Client: My target is RefZ, the forespore capture DNA-binding protein from Bacillaceae: MSQKTKEKVANAAVHLFYLKGFHGTSVRDIASSAKVNVSMISYYFKNKQGLLEHLIIDYYETYLQELEHTQAEFDTTDNPKDQMNQLIDVIIHYKYEHHQFTSFIQRELSKDNVLVRELLVTYLAKEKFILEEVFLRLFTSSSRSTIEKEMLFFQLYGLLHIPFNMSYEWKNVVGMNRSTDVYIDTYKRSIKQWLETLMVSEKDT

My starting design is a 75-residue minibinder: GKKKIRINFIDEYKIDDDSQMYLLRYVPEDGSPDDIRYKVSVISDGHVKRYKLKAKTLDEALEEAERFADKLRRQ

Co-folded model of the target and the binder:
């Protein structure tokens, strides 16, 4: 089977999982949408769960490699603000470029789906580690308590996912006639401005 | 209520061009330090497999993870 056929199956699965959820999508639905034989899906992926595993691995391995590349550019400079701004750019851009799967993941996690959660455990831990490492360096000399920093980090993490969790509500807030690129560029800037405000407020205390 | 466990990324190990291993620490939020456990996640051939380590401390976990990675590299 060609790489082209694997891509057709992957794209169909991502789209159907986004539209109908994991449990609402059958292997037969995916095969029909991808215009492939069901047996090809069984051969390469075993079943729907195996296909989901491949999709998650591909998504997060690429994603985390891009985050790590961003980190390597700043390894010894001790400029965590610039590093965080680049991480925000990379994170939002990647999640936007893959928005159907990003939205699917966020939706399944909000439902407390045990299967999806267990598949994501490793990747979510590494994503959090990369982000939190840089975030805490922003506030190294902060007088804020550990709990306060944890709450601010949780807020940052939430902000990175809002456009993909509430896409209908999101479009209603920013208007229906604006391009998705304009929305995302504006949103990246708003997160960076929010962080800047936190750092200025800390210095004034 | 449900018992909550925090899962922390500790380190990663390249096995070959197509596979890698991650060391994770499982920390019960309301539990004793004695309840901390370490696991490795091995990613290969489109699958994630997790294995419990015998280690009870970070130093033990790093050593055990290194041995686990070396064994995988020899396959």
């Amino acid at each position: 089977m060609s790489q082209k056929t694997k891509e057709k199956v992957a794209n169909a699965a991502v789209h159907l999982f986004y539209l109908k959820g994991f449990h609402g999508t059958s292997v037969r639905d995916i095969a029909s949408s991808a215009k492939v034989n069901v047996s090809m899906i069984s051969y390469y992926f075993k079943n729907k769960q195996g296909l989901l595993e491949h999709l998650i691995i591909d998504y997060y391995e690429t994603y985390l490699q891009e985050l790590e590349h961003t980190q390597a550019e700043f390894d010894t400079t001790d400029n965590p603000k610039d590093q965080m701004n680049q991480l925000i750019d990379v994170i939002i851009h990647y999640k936007y470029e893959h928005h159907q799967f990003t939205s699917f993941i966020q939706r399944e996690l909000s439902k407390d789906n045990v299967l999806v959660r267990e598949l994501l455990v490793t990747y979510l831990a590494k994503e959090k580690f990369i982000l939190e490492e840089v975030f805490l360096r922003l506030f190294t000399s902060s007088s804020r308590s550990t709990i306060e920093k944890e709450m601010l980090f949780f807020q940052l993490y939430g902000l990175l996912h809002i456009p993909f969790n509430m896409s209908y509500e999101w479009k209603n807030v920013v208007g229906m006639n604006r391009s998705t690129d304009v929305y995302i560029d504006t949103y990246k800037r708003s997160i960076k401005q929010w962080l800047e405000t936190l750092m200025v407020s800390e210095k004034d205390t | 209520g449900k018992k909550k466990i925090r899962i922390n990324f500790i380190d990663e190990y390249k096995i070959d061009d197509d596979s890698q291993m991650y060391l994770l620490r499982y920390v019960p939020e309301d539990g004793s330090p004695d309840d901390i456990r370490y696991k490795v996640s091995v990613i290969s051939d489109g699958h994630v497999k997790r294995y419990k380590l015998k280690a009870k401390t970070l130093d033990e976990a790093l050593e055990e993870a290194e041995r686990f990675a070396d064994k995988l590299r020899r396959q």

How does it sit?

Consultant: It lays four strands against the target's helices. Binder I7 and F9 cover the target from V121 to F129, while Y22, L24 and S41 gather around target T122. Binder I43 and V48 rest on target I57, and binder E12 and R50 form salt bridges. These structures, and all the binding changes, are computed rather than measured.

Client: Binder L24 rests on target T122, and R50 pairs with target E118. Is the L24→Q + R50→K variant worse at binding than the start?

Consultant: Yes, far worse in the prediction, with no reliable pose. Glutamine may pack poorly, and lysine lacks arginine's broad hydrogen-bonding group, but their effects can't be separated. The start remains the reference, our best design so far.

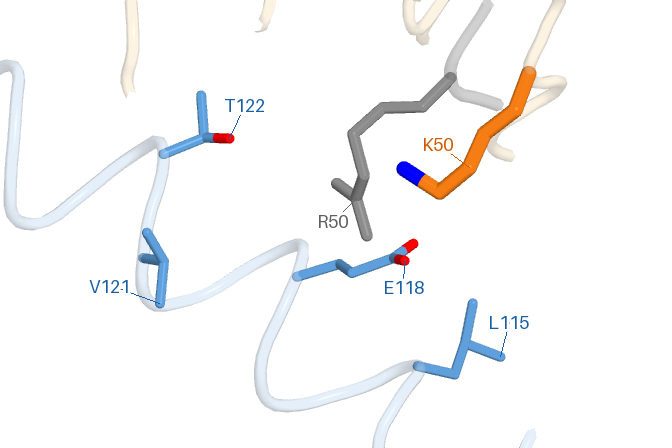
Binder R50→K near target L115 and E118, with the old side chain gray, the new one orange and target residues blue. Each close-up shows one of several predicted models, with close polar atoms joined by dashes; a bond that most other predictions lack is treated as absent in the text.

Client: What does K2→E + D45→A + R50→N do to binding? K2 has no stable contact, D45 grazes target H54, and R50 bridges to target E118.

Consultant: It weakens predicted binding. The binder's placement becomes uncertain, perhaps because short, neutral asparagine cannot replace that salt bridge.

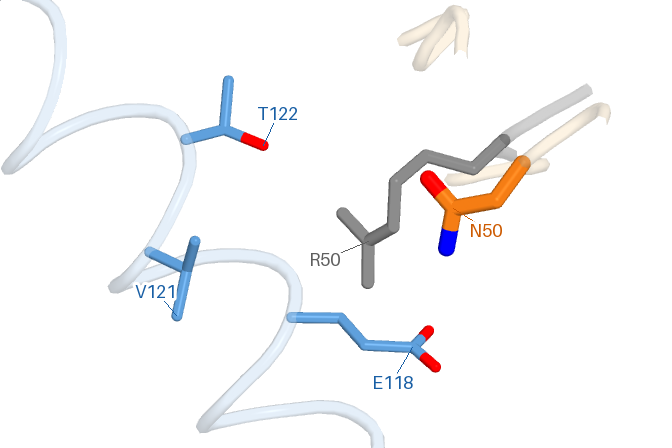
Binder R50→N with target E118, V121 and T122.

Client: E12 pairs with target K126 but lies near the like-charged target E68, and I43 covers target I57. What's the verdict on E12→N + I43→N?

Consultant: Unfavourable, with weaker binding expected. The new N12 and N43 hydrogen-bond to target K126 and Y123 respectively, probably a poor exchange for a salt bridge and hydrophobic packing.

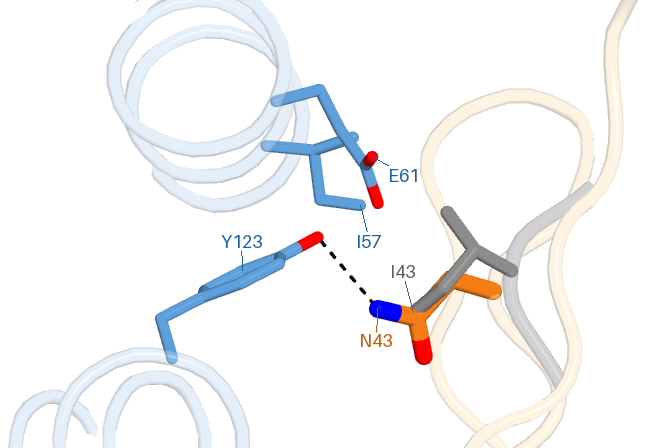
Binder I43→N with target I57, E61 and Y123.

Client: In the model, does F9→L + Y22→K + D45→E tighten or loosen the complex? F9 lies against target A125, K126 and F129. Y22 hydrogen-bonds to target E61 and contacts T122 and Y123, while binder D45 brushes target H54.

Consultant: It greatly loosens the modelled complex, leaving no convincing pose. Removing two aromatic rings plausibly strips away much of the packing surface.

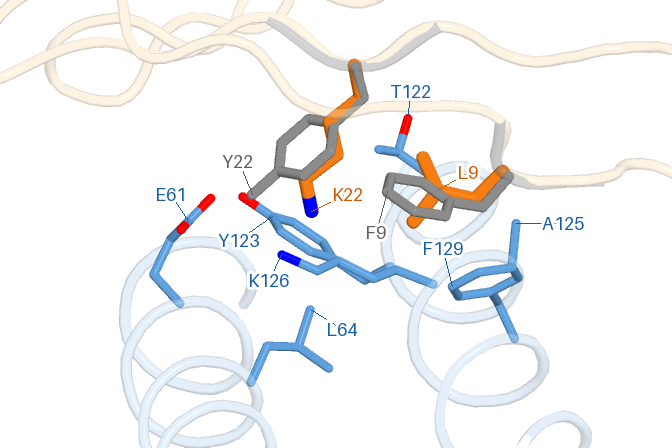
Binder Y22→K + F9→L, overlaid on the earlier pose, with target E61, Y123 and F129.

Client: Is F9→Y + Q20→H harmful or helpful? F9 occupies that same patch, and Q20 only just reaches target E61.

Consultant: Helpful, the prediction suggests, and this becomes the reference. Y9 keeps the ring's contacts, H20 packs against and hydrogen-bonds to target E61, and binder V48 gains a backbone hydrogen bond to target E53. The added bonds may explain the gain, though neither edit is isolated.

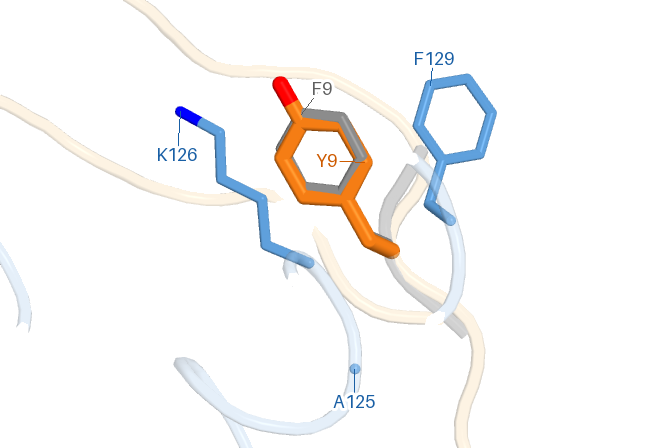
Binder F9→Y with target A125, K126 and F129.

Client: R6 grazes target E150, I7 rests on target V121, and Y9 covers target A125, K126 and F129. Is R6→A + I7→F + Y9→A worse at binding than the reference?

Consultant: Yes, it's predicted to be much worse. The binder shifts, with F7 touching target V114, R117 and V121, but A9 makes little contact and binder Y22 loses target E61 and Y123. The extra bulk at 7 apparently cannot offset those losses.

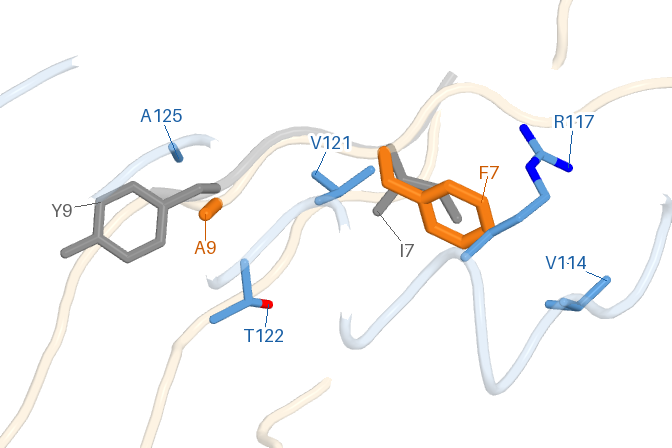
Binder I7→F + Y9→A with target R117, V121 and A125, the old binder overlaid on the new pose.

Client: What does K2→Y + I7→L + Y9→E do to binding? K2 has no steady partner, I7 meets target V121, and Y9 covers the patch around target A125.

Consultant: It sharply weakens computed binding. In a shifted pose, Y2 reaches target D112, L7 meets target R117, E118 and V121, and E9 touches target T122. Binder H20 and Y22 both lose their hydrogen bonds to target E61, which, with the missing ring, likely outweighs the new contacts.

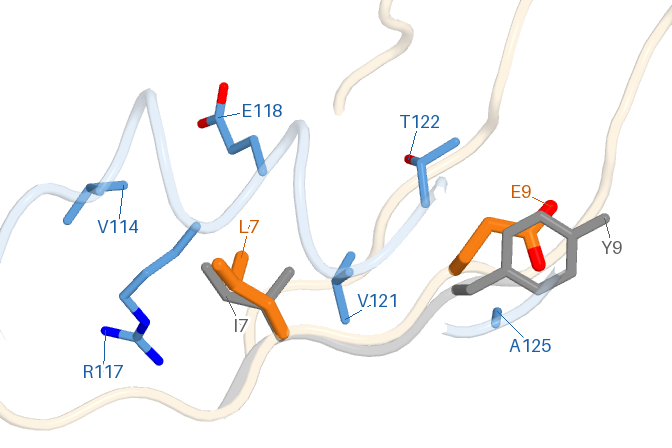
Binder Y9→E + I7→L with target R117, V121 and T122, the old binder overlaid on the new pose.

Client: Y9 sits on target A125, K126 and F129, and S41 hydrogen-bonds to target T122. What's the verdict on Y9→F + S41→L?

Consultant: Favourable: predicted binding improves, making this the reference. The pose shifts, putting F9 on target T122 and A125 and L41 on target E118. Binder I7 trades target V121 for R117, and binder L24 leaves target T122. New hydrogen bonds join binder I5's backbone to target R117 and Y22 to target K126. Leucine may favour this seating by packing against glutamate's nonpolar stem.

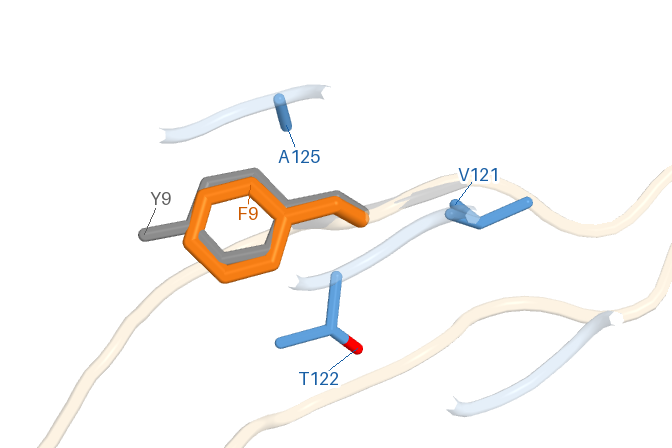
Binder Y9→F with target V121, T122 and A125, the old binder overlaid on the new pose.

Client: D45 skims target Y44 and H54, while V48 nestles against target E53, I57 and L119. Does D45→Y + V48→K tighten or loosen the modelled complex?

Consultant: The modelled complex loosens greatly, with no dependable pose. Lysine could pair with target E53, but its charge probably suits the two hydrophobic neighbours badly. The bulky tyrosine may also interfere.

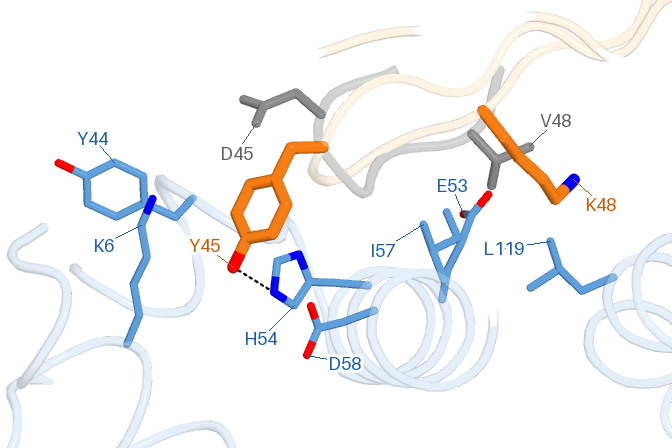
Binder V48→K + D45→Y with target E53, H54, I57 and L119.

Client: Is K2→T + L24→I + Y26→H harmful or helpful? K2 lacks a lasting contact. L24 and Y26 both lean on target E118, with Y26 also hydrogen-bonding to it.

Consultant: Helpful, according to the model, and all three edits enter the reference. T2 stays free, I24 and H26 keep the same contacts, and binder I7 regains target V121. A subtly better fit is possible, but the contacts don't clearly explain the gain.

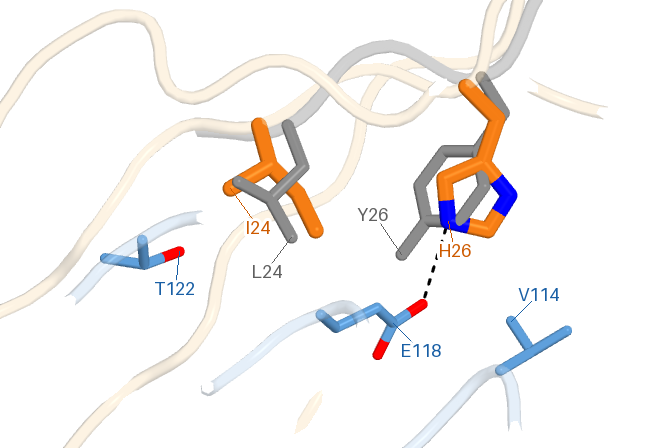
Binder Y26→H + L24→I with target V114, E118 and T122.

Client: R6 brushes target R117, and I7 covers target R117, E118 and V121. R50 now bridges target E53 and E118 and hydrogen-bonds to target L115's backbone. Is R6→P + I7→M + R50→N worse than the reference?

Consultant: Yes, expected binding is far weaker. Neither P6 nor M7 holds a contact, and N50 touches target L115 and hydrogen-bonds to E118 without either salt bridge. Proline may also distort the first strand, where I5 loses its backbone bond.

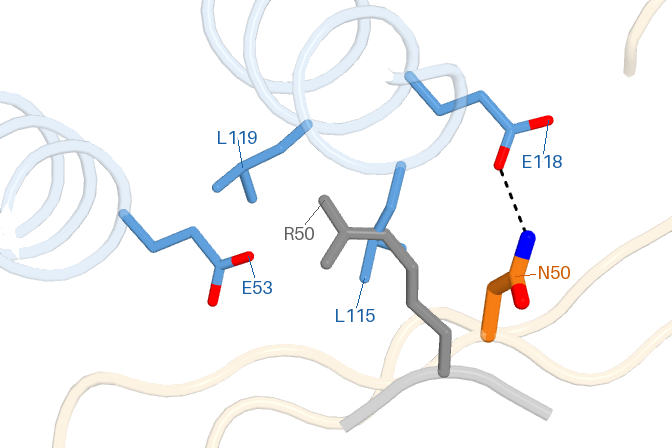
Binder R50→N with target E53, L115 and E118.

Client: What does E12→D + G46→D + R50→L do to binding? E12 pairs with target K126, G46's backbone bonds to target H54, and R50 links target E53 and E118.

Consultant: It greatly weakens predicted binding, and no clear pose emerges. Leucine cannot pair with those glutamates, while aspartate may be too short at 12 or strain the loop at 46.

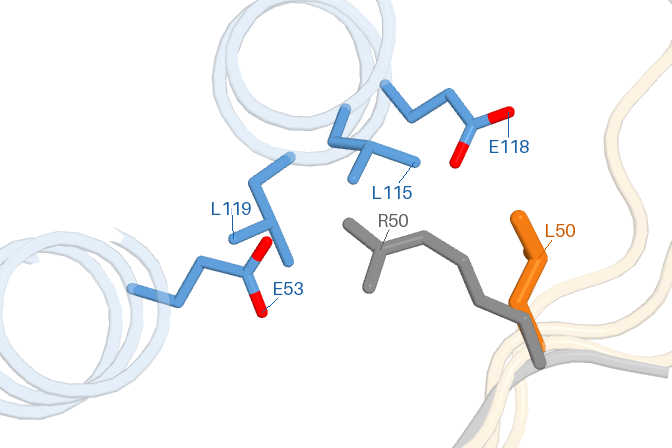
Binder R50→L, overlaid on the earlier pose, with target E53, L115 and E118.

Client: I5's backbone bonds to target R117, H20 bonds to target E61, and L41 rests on target E118. What's the verdict on I5→E + H20→K + L41→V?

Consultant: Unfavourable, with weaker computed binding. E5 loses contact, V41 touches target T122 instead, and binder I7 leaves target R117 and E118. K20 gains a salt bridge to target E61 but approaches target K126, so repulsion and lost packing may outweigh that bridge.

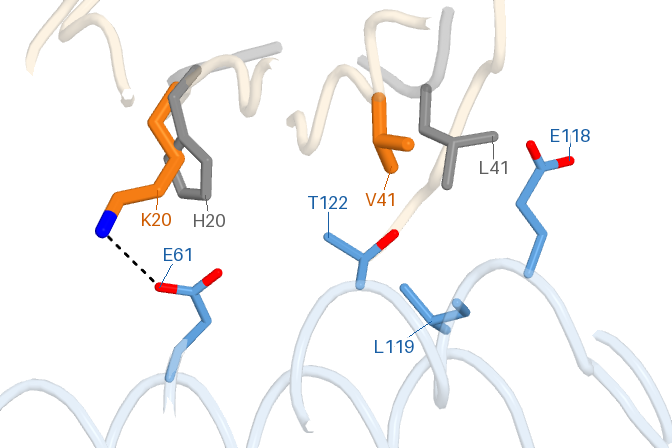
Binder H20→K + L41→V with target E61, E118 and T122.

Client: Y22 hydrogen-bonds to target E61 and K126 and lies against T122 and Y123, while R50 holds its two target glutamates. Does Y22→R + R50→A tighten or loosen the complex?

Consultant: It loosens the predicted complex severely, leaving the pose unresolved. Two well-connected side chains disappear together, and arginine at 22 may repel target K126.

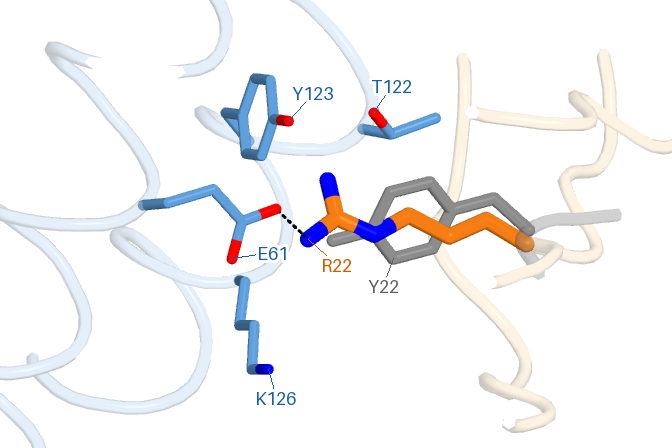
Binder Y22→R with target E61, T122, Y123 and K126.

Client: Is F9→I + Y22→R + V48→I harmful or helpful? F9 contacts target T122, A125 and K126, Y22 spans target E61 and K126, and V48 meets target E53 and I57.

Consultant: Very harmful, the model suggests, with no trustworthy pose even though binder R50 remains. Losing both rings seems a likelier cause than the small enlargement at 48, though that is an inference.

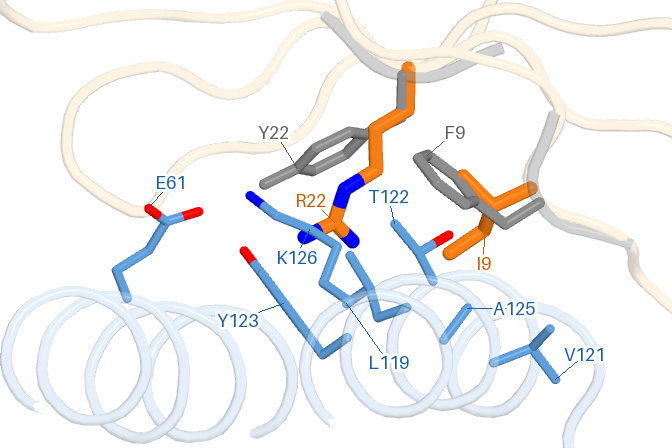
Binder F9→I + Y22→R, overlaid on the earlier pose, with target E61, A125 and K126.

Client: I7 covers target R117, E118 and V121, I24 touches target E118, and R50 pairs with target E53 and E118. Is I7→M + I24→V + R50→E worse than the reference?

Consultant: Yes, far worse by prediction, and the binder finds no settled position. Reversing the charge beside two target glutamates probably turns attraction into repulsion.

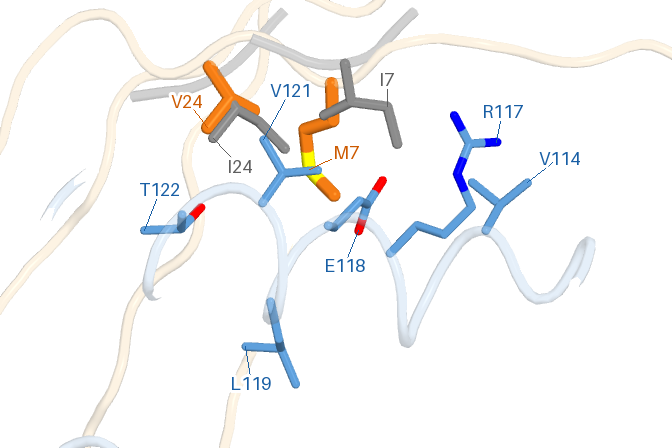
Binder I7→M + I24→V, overlaid on the earlier pose, with target R117, E118 and V121.

Client: What does Y22→D + I43→R do to binding? Y22 bonds to target E61 and K126, and I43 rests on target I57.

Consultant: It weakens modelled binding. D22 forms a salt bridge with target K126 and R43 with target E61, but binder H20 loses its bond to E61. The new charge pairs apparently cannot replace the aromatic and hydrophobic packing.

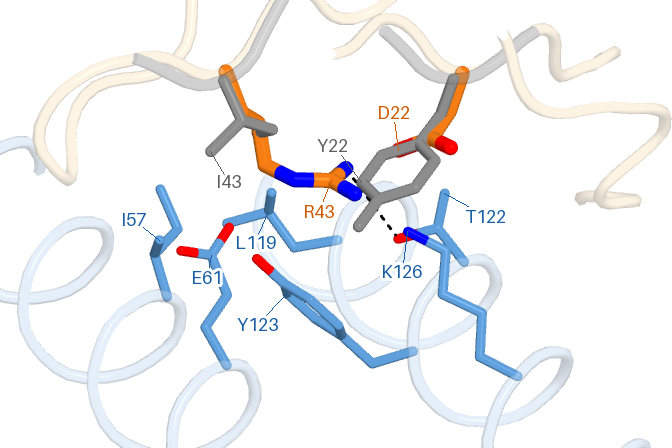
Binder I43→R + Y22→D with target I57, E61, Y123 and K126.

Client: Which design is best overall?

Consultant: The one carrying K2→T + Q20→H + L24→I + Y26→H + S41→L, with position 9 back to phenylalanine. Its interface is confidently modelled, and its predicted binding is far better than the start's: GTKKIRINFIDEYKIDDDSHMYLIRHVPEDGSPDDIRYKVLVISDGHVKRYKLKAKTLDEALEEAERFADKLRRQ

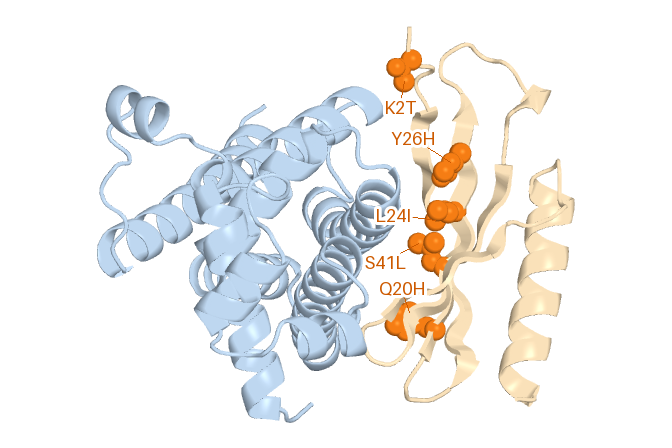
The whole final complex, with the target pale blue, the binder pale orange and side chains that differ from the start as orange spheres.

Client: So what does this target want from a binder?

Consultant: The predictions favour an aromatic ring at binder position 9 over target A125 and K126, tyrosine at 22 between target E61 and K126, and arginine at 50 between target E53 and E118. Compact hydrophobic side chains support these: I7 against target R117 and V121, I24 and L41 against target E118, and I43 and V48 against target I57. Binder H20 and H26 add hydrogen bonds to target glutamates, and E12 pairs with target K126.

The predictions discourage removing the rings at 9 and 22, replacing R50, or putting polar or charged side chains at 43 and 48. Because the edits come in groups, each position's share is inferred, but trading packing for a new salt bridge is not predicted to pay here.